Designing an antibody Fv against a Methylobacterium DUF6894 protein

The surface this antibody covers is a patch of strands, helix and loops, where hydrophobic side chains lie among acidic ones. It belongs to a DUF6894 domain-containing protein from Methylobacterium, possibly shown here as a single domain. All structures and outcomes below are computed predictions, and none has been tested by experiment.

Target sequence: MPRYFFDIHDGEFLQDKDGLELANLSAARAEARRALTGLIGCCDEAKDAAHVRVDVRCEGGQRLLAATLLLVVEDIQAASLP

Starting design: VH: EVQLVESGGGLVQPGGSLRLSCAASGFTLNSYYMHWVRQAPGKGLEWVASIRPSSGSISYADSVKGRFTISADTSKNTAYLQMNSLRAEDTAVYYCARATRSLEHLQIGQYFAYWGQGTLVTVSS VL: DIQMTQSPSSLSASVGDRVTITCRASQSIDSNFLAWYQQKPGKAPKLLIYSTDKLQSGVPSRFSGSRSGTDFTLTISSLQPEDFATYYCQQQHNRLSFTFGQGTKVELK

Backbone model:
């Protein structure tokens, strides 16, 4: 099975030196999506904005795809409410 | 060289307040997770609070939630622990620590690789 | 919440002995969420092992970590005089929060 590497960019760069053996690029894409959602949900008090990117590399080092998740929470209120 | 220096410890009465500082040098605090860990005399380690200024991530131990506030001033490269409504059980040496992170099998672990020398807080009548 | 039970609470051993310290988690945790620290009297803790079995830079190779199910083990293959200290395991929760074991004091005979 091919080995894919998942580098994380969330304000700090974390290089994946171990990788995962996965059947194909479609499986690697699914794992990247799963990793993104897990990274967002890691805090007791979450910021109203988050930006996380996962780069998928093959064993030869070539970057194959990048997945980015952006979370934005905005207060919507009428400041003039009595 | 990475260095962390705590200050602001001292003697305070129950119900009082104290602000601890953790001055960082050798790195830009903004991008890292910073932690406070305390150790009561003769006891083990207890994690207290964490902050990552760049993401706004903050977490507290249940024992201090609502009484302590962790913050950072990135322009001074300093993290703070504001301790209010202090109790005798808050008596401890307070350490600040900087985490390093490791990615393994899509899990990100944090490890307290850098520690300050600690500052003693005594809560006593 | 996951609880960590560290054993023994203290032990006495001679230089050259093999020393084993165990942390038991109340439920399964990811290997990447377990670390071991050494603390000498009057000093801050020092990271020894991260990700269950990975040696921190500058830590002697006589230290090693392993797991079996929910039991995590720190081993010192041949105890040295400088290894007299208290050892703590630490786990990270799914959230940004952490729990330390209660500690194991290692005393040289």
């Amino acid at each position: 099975m091919p080995r894919y590497f998942f580098d994380i960019h969330d304000g700090e760069f974390l290089q994946d030196k171990d990788g995962l053996e996965l059947a194909n690029l479609s499986a690697a894409r699914a794992e990247a999506r799963r990793a993104l959602t897990g990274l967002i949900g890691c805090c007791d008090e979450a910021k109203d904005a988050a930006h996380v990117r996962v780069d998928v590399r093959c064993e030869g080092g070539q970057r194959l795809l990048a997945a980015t998740l952006l979370l934005v929470v905005e207060d919507i209120q009428a400041a003039s409410l009595p | 060289e990475v260095q962390l220096v705590e200050s602001g410890g001292g003697l305070v009465q129950p119900g009082g307040s104290l602000r601890l500082s953790c001055a960082a040098s050798g790195f830009t605090l903004n991008s890292y997770y910073m932690h406070w860990v305390r150790q009561a005399p003769g006891k083990g380690l207890e994690w207290v609070a964490s902050i990552r200024p760049s993401s706004g991530s903050i977490s507290y131990a249940d024992s201090v939630k609502g009484r302590f506030t962790i913050s950072a001033d990135t322009s001074k490269n300093t993290a703070y622990l504001q301790m209010n409504s202090l109790r005798a059980e808050d008596t401890a040496v307070y350490y600040c620590a900087r985490a390093t992170r490791s990615l393994e099998h899509l899990q990100i672990g944090q490890y307290f690789a850098y520690w300050g020398q600690g500052t003693l807080v005594t809560v006593s009548s | 919440d996951i609880q960590m039970t560290q054993s023994p609470s203290s032990l006495s051993a001679s230089v050259g002995d093999r020393v084993t310290i165990t942390c038991r988690a109340s439920q399964s945790i990811d290997s990447n969420f377990l670390a071991w620290y050494q603390q000498k009297p009057g000093k801050a803790p020092k990271l020894l092992i991260y990700s269950t079995d990975k040696l921190q830079s500058g830590v002697p190779s006589r230290f090693s970590g392993s797991r079996s199910g929910t039991d995590f083990t720190l081993t010192i293959s041949s105890l040295q005089p400088e290894d007299f200290a208290t050892y703590y395991c630490q786990q990270q929760h799914n959230r940004l929060s952490f729990t330390f074991g209660q500690g194991t004091k290692v005393e040289l005979k």

Residues are numbered sequentially along each chain, without an antibody numbering scheme. Each candidate is made from the best design so far and compared with it.

1. Q: Would heavy-chain E104S+H105G with light-chain D30S make a stronger or a weaker binder? A: Stronger, the prediction suggests. Heavy-chain E104, in CDR-H3, sat near the like charge of target D18, whereas serine hydrogen-bonds to it, which plausibly turns repulsion into attraction. Heavy-chain G105 gives up the histidine's packing on target L20 but makes a backbone hydrogen bond to target D16. Light-chain position 30 has no steady contact either way. The credit cannot be divided, and all three changes are carried forward.

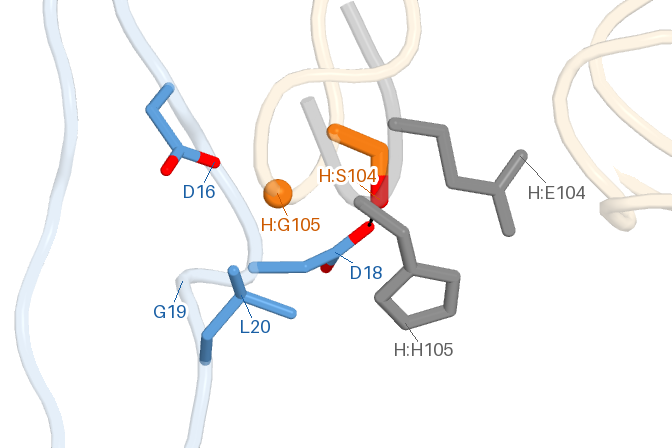
Heavy-chain H105G+E104S beside target D16, D18, G19 and L20, with old side chains gray, new ones orange and target residues blue. Each close-up shows one of several predicted models, with close polar atoms joined by dashes; the discussion ignores those that don't recur across predictions.

2. Q: Weaker or stronger: the binder with heavy-chain Y32K+P53A+S55R? A: Stronger, as modelled. In CDR-H1, heavy-chain Y32 had no steady contact, but lysine forms a salt bridge with target E12. In CDR-H2, heavy-chain R55 trades the serine's backbone bond with target K47 for hydrogen bonds to the backbone of target D10, L39, I40 and H51. Heavy-chain A53 keeps the proline's backbone bond to target K47. Positive side chains probably suit this acidic surface, despite some lost backbone bonds nearby. All three changes are kept.

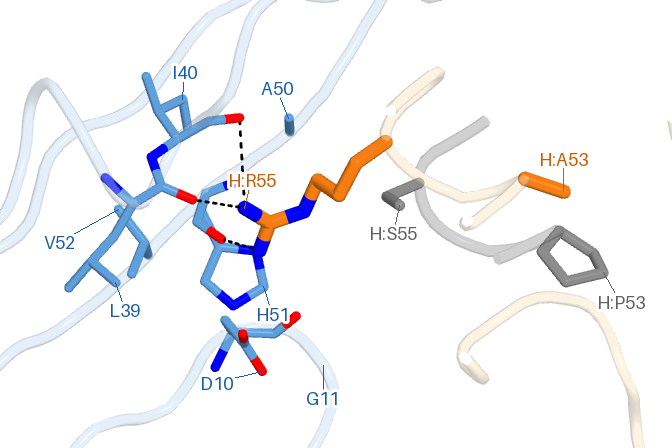
Heavy-chain S55R+P53A with target D10, G11, L39, I40, A50, H51 and V52.

3. Q: Is heavy-chain S54Q+L106P+I108M expected to be affinity-enhancing or affinity-reducing? A: Expected to be neither. Heavy-chain P106 still rests on target F6 and L20 but loses target E31 and A35, while heavy-chain M108 keeps target L14 and loses I8. Heavy-chain Q54 adds a backbone hydrogen bond to target K47, which serine only grazed. Gains and losses may cancel, and the changes are dropped.

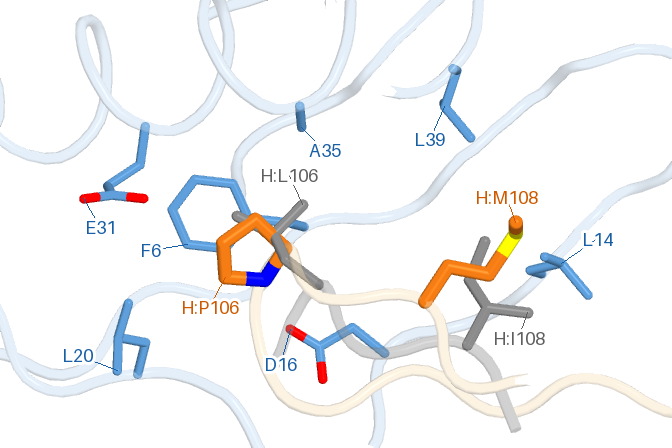
Heavy-chain L106P+I108M with target F6, L14, D16, L20, E31, A35 and L39.

4. Q: I only have budget for variants that improve binding. Does heavy-chain G109S qualify? A: It doesn't; predicted binding is flat. Neither side chain at this CDR-H3 position steadily touches the target, so the added hydroxyl apparently has little to offer. Glycine stays.

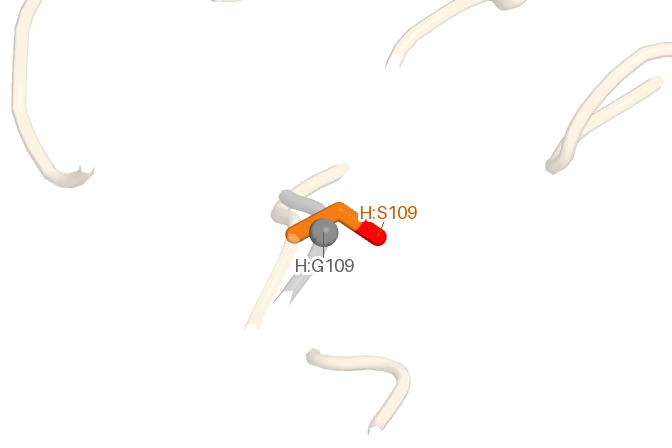
Heavy-chain G109S, with no target residue close enough to be drawn.

5. Q: Would heavy-chain R101S make a stronger or a weaker candidate? A: Much weaker, by prediction. Serine still touches target L14, but the arginine's salt bridges from CDR-H3 to target D10 and E12 disappear. Since this change comes alone, it is good evidence that the charge pairing matters. Arginine stays.

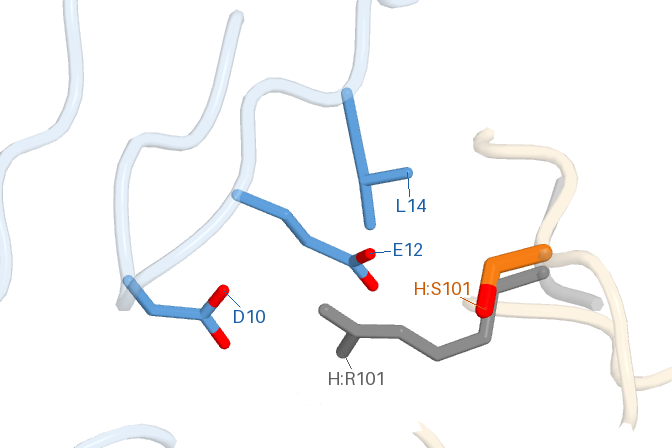
Heavy-chain R101S with target D10, E12 and L14.

6. Q: Weaker or stronger: the binder with heavy-chain L103A? A: Predicted to be stronger. Leucine lay against target I8, L14, Q15 and D16, and alanine touches only L14. Yet heavy-chain L106 now reaches target V54, heavy-chain I108 reaches target L39, and heavy-chain G56 gains a backbone bond with target E45. The smaller side chain may let CDR-H3 settle more snugly. This becomes the best design so far.

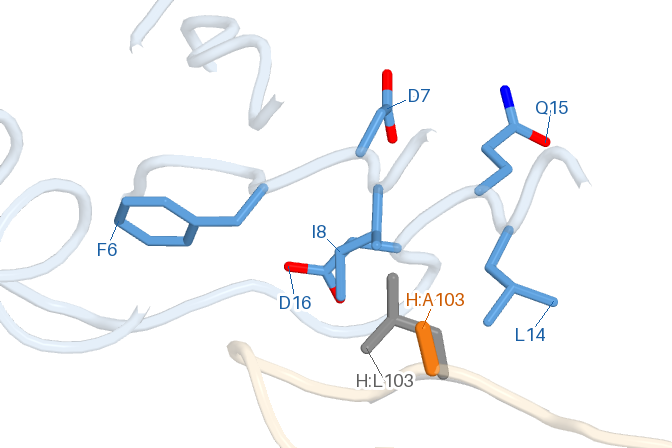
Heavy-chain L103A with target F6, D7, I8, L14, Q15 and D16.

7. Q: Is heavy-chain G56K+S57G+R101I expected to enhance or reduce affinity? A: Expected to reduce it greatly. Heavy-chain K56 swaps a backbone bond to target E45 for a salt bridge, and heavy-chain G57 loses the serine's hydrogen bond to the backbone of target G41. Heavy-chain I101 touches target L14 but cannot pair with target D10 and E12. Given candidate 5, that loss is a likely cause. Nothing is kept.

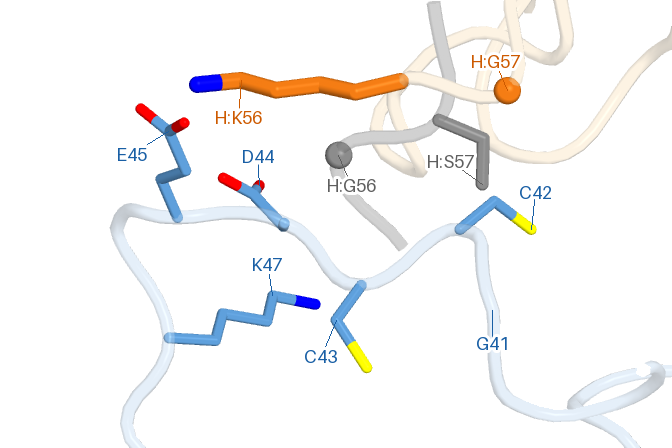
Heavy-chain G56K+S57G with target G41, C42, C43, D44, E45 and K47.

8. Q: If only improved binding is worth paying for, does heavy-chain S54A qualify? A: It doesn't; computed binding is about level. Serine and alanine alike merely brush target K47, so the hydroxyl seems dispensable. The change is not adopted.

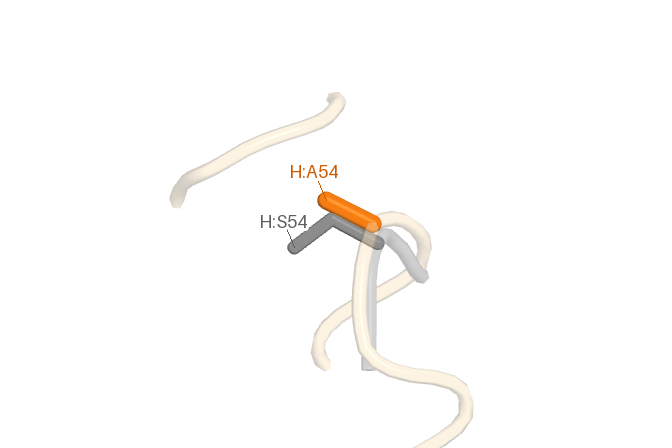
Heavy-chain S54A, with no target residue near enough to show.

9. Q: Would light-chain I29V make a stronger or a weaker candidate? A: Neither; it is modelled as about equivalent. This CDR-L1 position has no steady target contact before or after. Heavy-chain L106 picks up target A32, without evident benefit. Isoleucine stays.

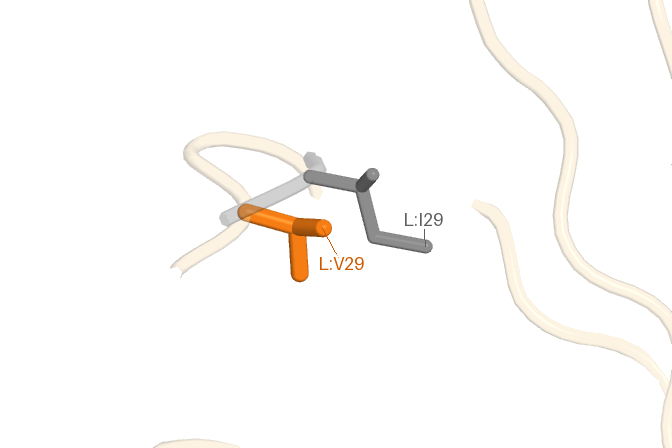
Light-chain I29V, with no target residue within drawing distance.

10. Q: Weaker or stronger: the binder with heavy-chain A103L+S104T and light-chain S30D? A: Far weaker in the prediction. Heavy-chain L103 regains target I8 and D16, but heavy-chain G105 loses its bond to target D16 and heavy-chain L106 loses target V54. Heavy-chain T104 still hydrogen-bonds to target D18, and light-chain D30 has no steady contact. Undoing candidate 6 probably contributes, though it may not explain the whole drop. The changes are discarded.

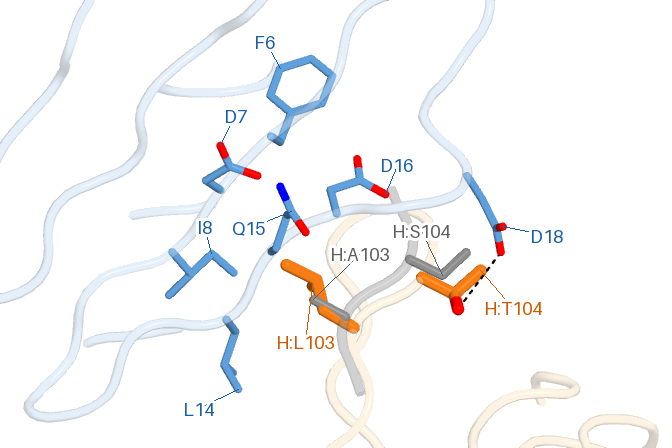
Heavy-chain A103L+S104T with target F6, D7, I8, L14, Q15, D16 and D18.

11. Q: Is heavy-chain S54Y+R55S with light-chain S30D expected to be affinity-enhancing or affinity-reducing? A: Expected to be reducing. Heavy-chain S55 bonds to the backbone of target K47 but lacks the arginine's reach to target D10, I40 and H51. Heavy-chain Y54 adds packing on target G11 and a backbone bond to target K47, light-chain D30 stays out of steady contact, and the binder shifts position. The new contacts apparently fail to replace the old, and nothing is kept.

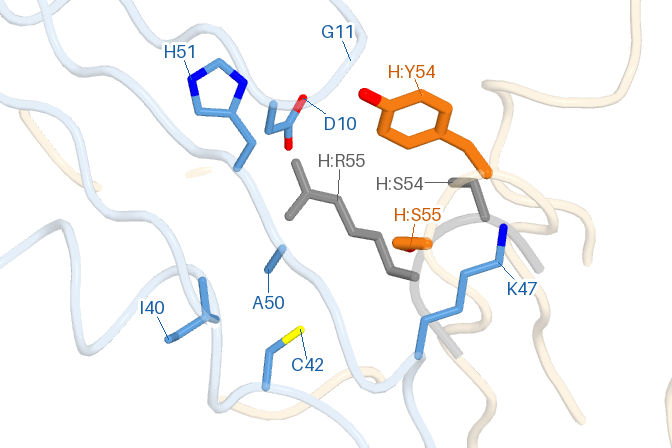
Heavy-chain R55S+S54Y with target D10, G11, I40, C42, K47, A50 and H51.

12. Q: My budget covers only better binders. Does heavy-chain S54L+R55S+S104T qualify? A: It doesn't; predicted binding falls sharply. The arginine's hydrogen bonds to the target backbone vanish again, and heavy-chain S55 hardly meets target K47. Heavy-chain L54 makes the same contacts as the tyrosine did, and heavy-chain T104 retains target D18. The contacts do not clearly explain why the drop exceeds that of candidate 11. These changes are dropped too.

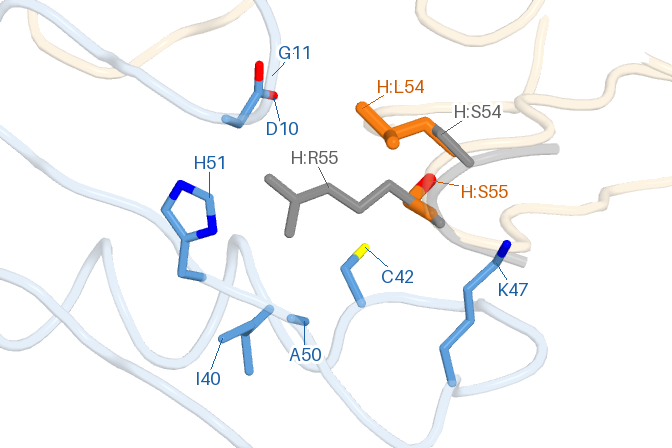
Heavy-chain R55S+S54L with target D10, G11, I40, C42, K47, A50 and H51.

13. Q: Would heavy-chain G56K+I58P+S104D make a stronger or a weaker candidate? A: Much weaker, as computed. Heavy-chain D104 replaces a hydrogen bond to target D18 with a like charge. Heavy-chain P58, which has no backbone NH, loses the isoleucine's backbone bond to target D44 and its packing on E45. Heavy-chain K56 loses the glycine's bond to target E45 and forms no salt bridge this time. Any of these could hurt, and none is kept.

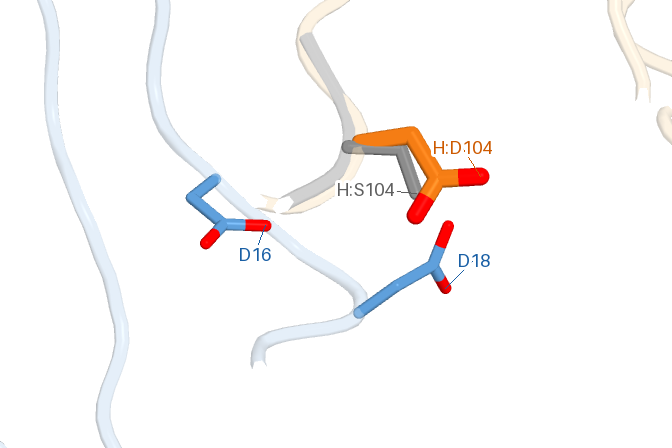
Heavy-chain S104D with target D16 and D18.

14. Q: Weaker or stronger: the binder with heavy-chain R52H+G105D+L106V? A: Predicted to be far weaker, with no reliable placement on the target, so the new contacts are unknown. Previously, heavy-chain R52 paired with target D10, heavy-chain G105 bonded to target D16, and heavy-chain L106 lay on target F6, E31, A35 and V54. A mostly neutral histidine, an acid near an acid and a shorter hydrophobic side chain are all plausible liabilities. The changes are discarded.

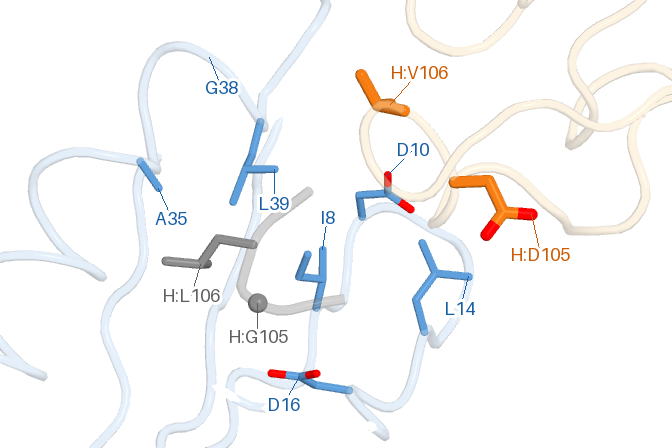
Heavy-chain L106V+G105D laid onto the earlier design's pose, with target I8, D10, L14, D16, A35, G38 and L39.

15. Q: Is heavy-chain R52K+A103L+G105H expected to enhance or reduce affinity? A: Expected to reduce it markedly. Heavy-chain K52 preserves the arginine's contacts with target D10. Heavy-chain L103 returns to target I8 and D16, and heavy-chain H105 swaps the bond to target D16 for packing on L20. The binder shifts, and heavy-chain R55 lets go of the backbone at target D10 and I40. Added bulk in CDR-H3 may be displacing CDR-H2. Nothing is kept.

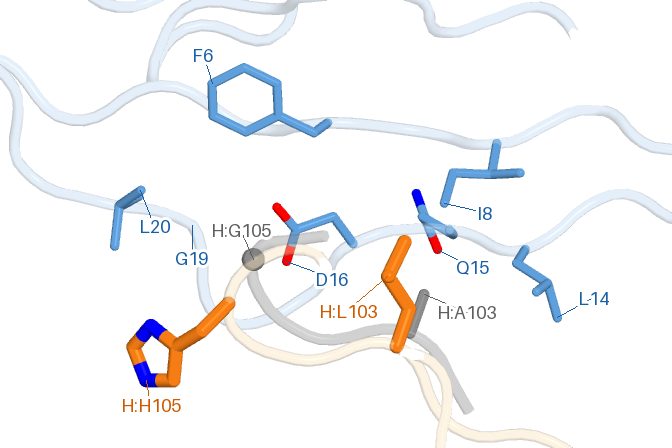
Heavy-chain A103L+G105H with target F6, I8, L14, Q15, D16, G19 and L20.

16. Q: On a budget reserved for improved binding, does heavy-chain A53S+R55N with light-chain F33D qualify? A: It doesn't; modelled binding goes down. Heavy-chain N55 loses the arginine's bonds to target D10, I40 and H51, probably because it is too short. Heavy-chain S53 loses the backbone bond to target K47, and light-chain position 33 has no steady contact either way. The changes are not adopted.

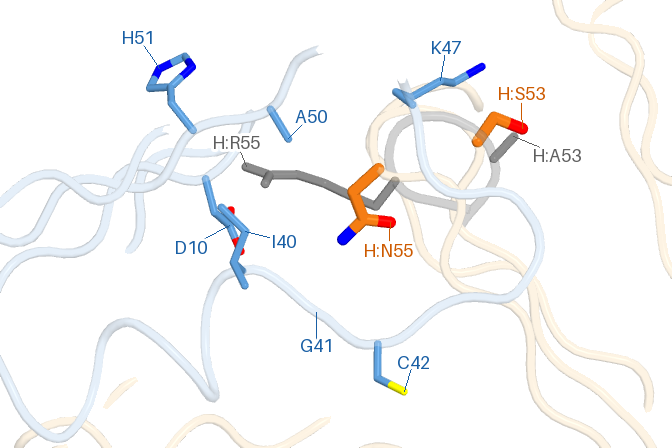
Heavy-chain R55N+A53S with target D10, I40, G41, C42, K47, A50 and H51.

The overall best is candidate 6, carrying heavy-chain Y32K+P53A+S55R+L103A+E104S+H105G and light-chain D30S. It is predicted to bind far better than the start, through a confidently modelled interface.

Final design: VH: EVQLVESGGGLVQPGGSLRLSCAASGFTLNSKYMHWVRQAPGKGLEWVASIRASRGSISYADSVKGRFTISADTSKNTAYLQMNSLRAEDTAVYYCARATRSASGLQIGQYFAYWGQGTLVTVSS VL: DIQMTQSPSSLSASVGDRVTITCRASQSISSNFLAWYQQKPGKAPKLLIYSTDKLQSGVPSRFSGSRSGTDFTLTISSLQPEDFATYYCQQQHNRLSFTFGQGTKVELK

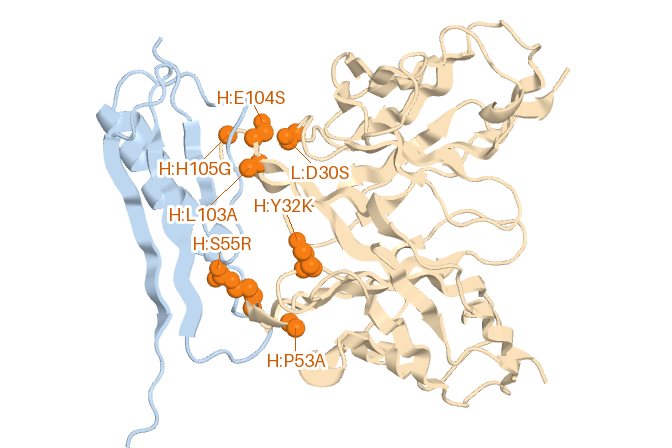
The whole final complex, with the target pale blue, the binder pale orange and side chains that differ from the start as orange spheres.

What does this target want from a binder? The predictions favor a heavy-chain interface that presents positive charge to target D10 and E12, through heavy-chain R101, R52 and K32, with the clearest evidence for R101. They also favor a long arginine at heavy-chain 55 to reach the target backbone, although it is never changed alone.

In CDR-H3, they favor alanine over leucine at 103, serine at 104 facing target D18, and glycine at 105 beside target D16. Heavy-chain L106 and I108 cover the hydrophobic patch around target F6, I8, L14 and L39, with some apparent tolerance for other nonpolar residues. Heavy-chain A53, G56, S57 and I58 hydrogen-bond along the target loop from G41 to K47.

The predictions argue against removing the heavy-chain arginines or restoring bulk at heavy-chain 103. Less certainly, they disfavor acids near target D16 and D18, bulk at heavy-chain 105 and proline at heavy-chain 58. Small changes at heavy-chain 54 and 109 or light-chain 29 appear to offer little.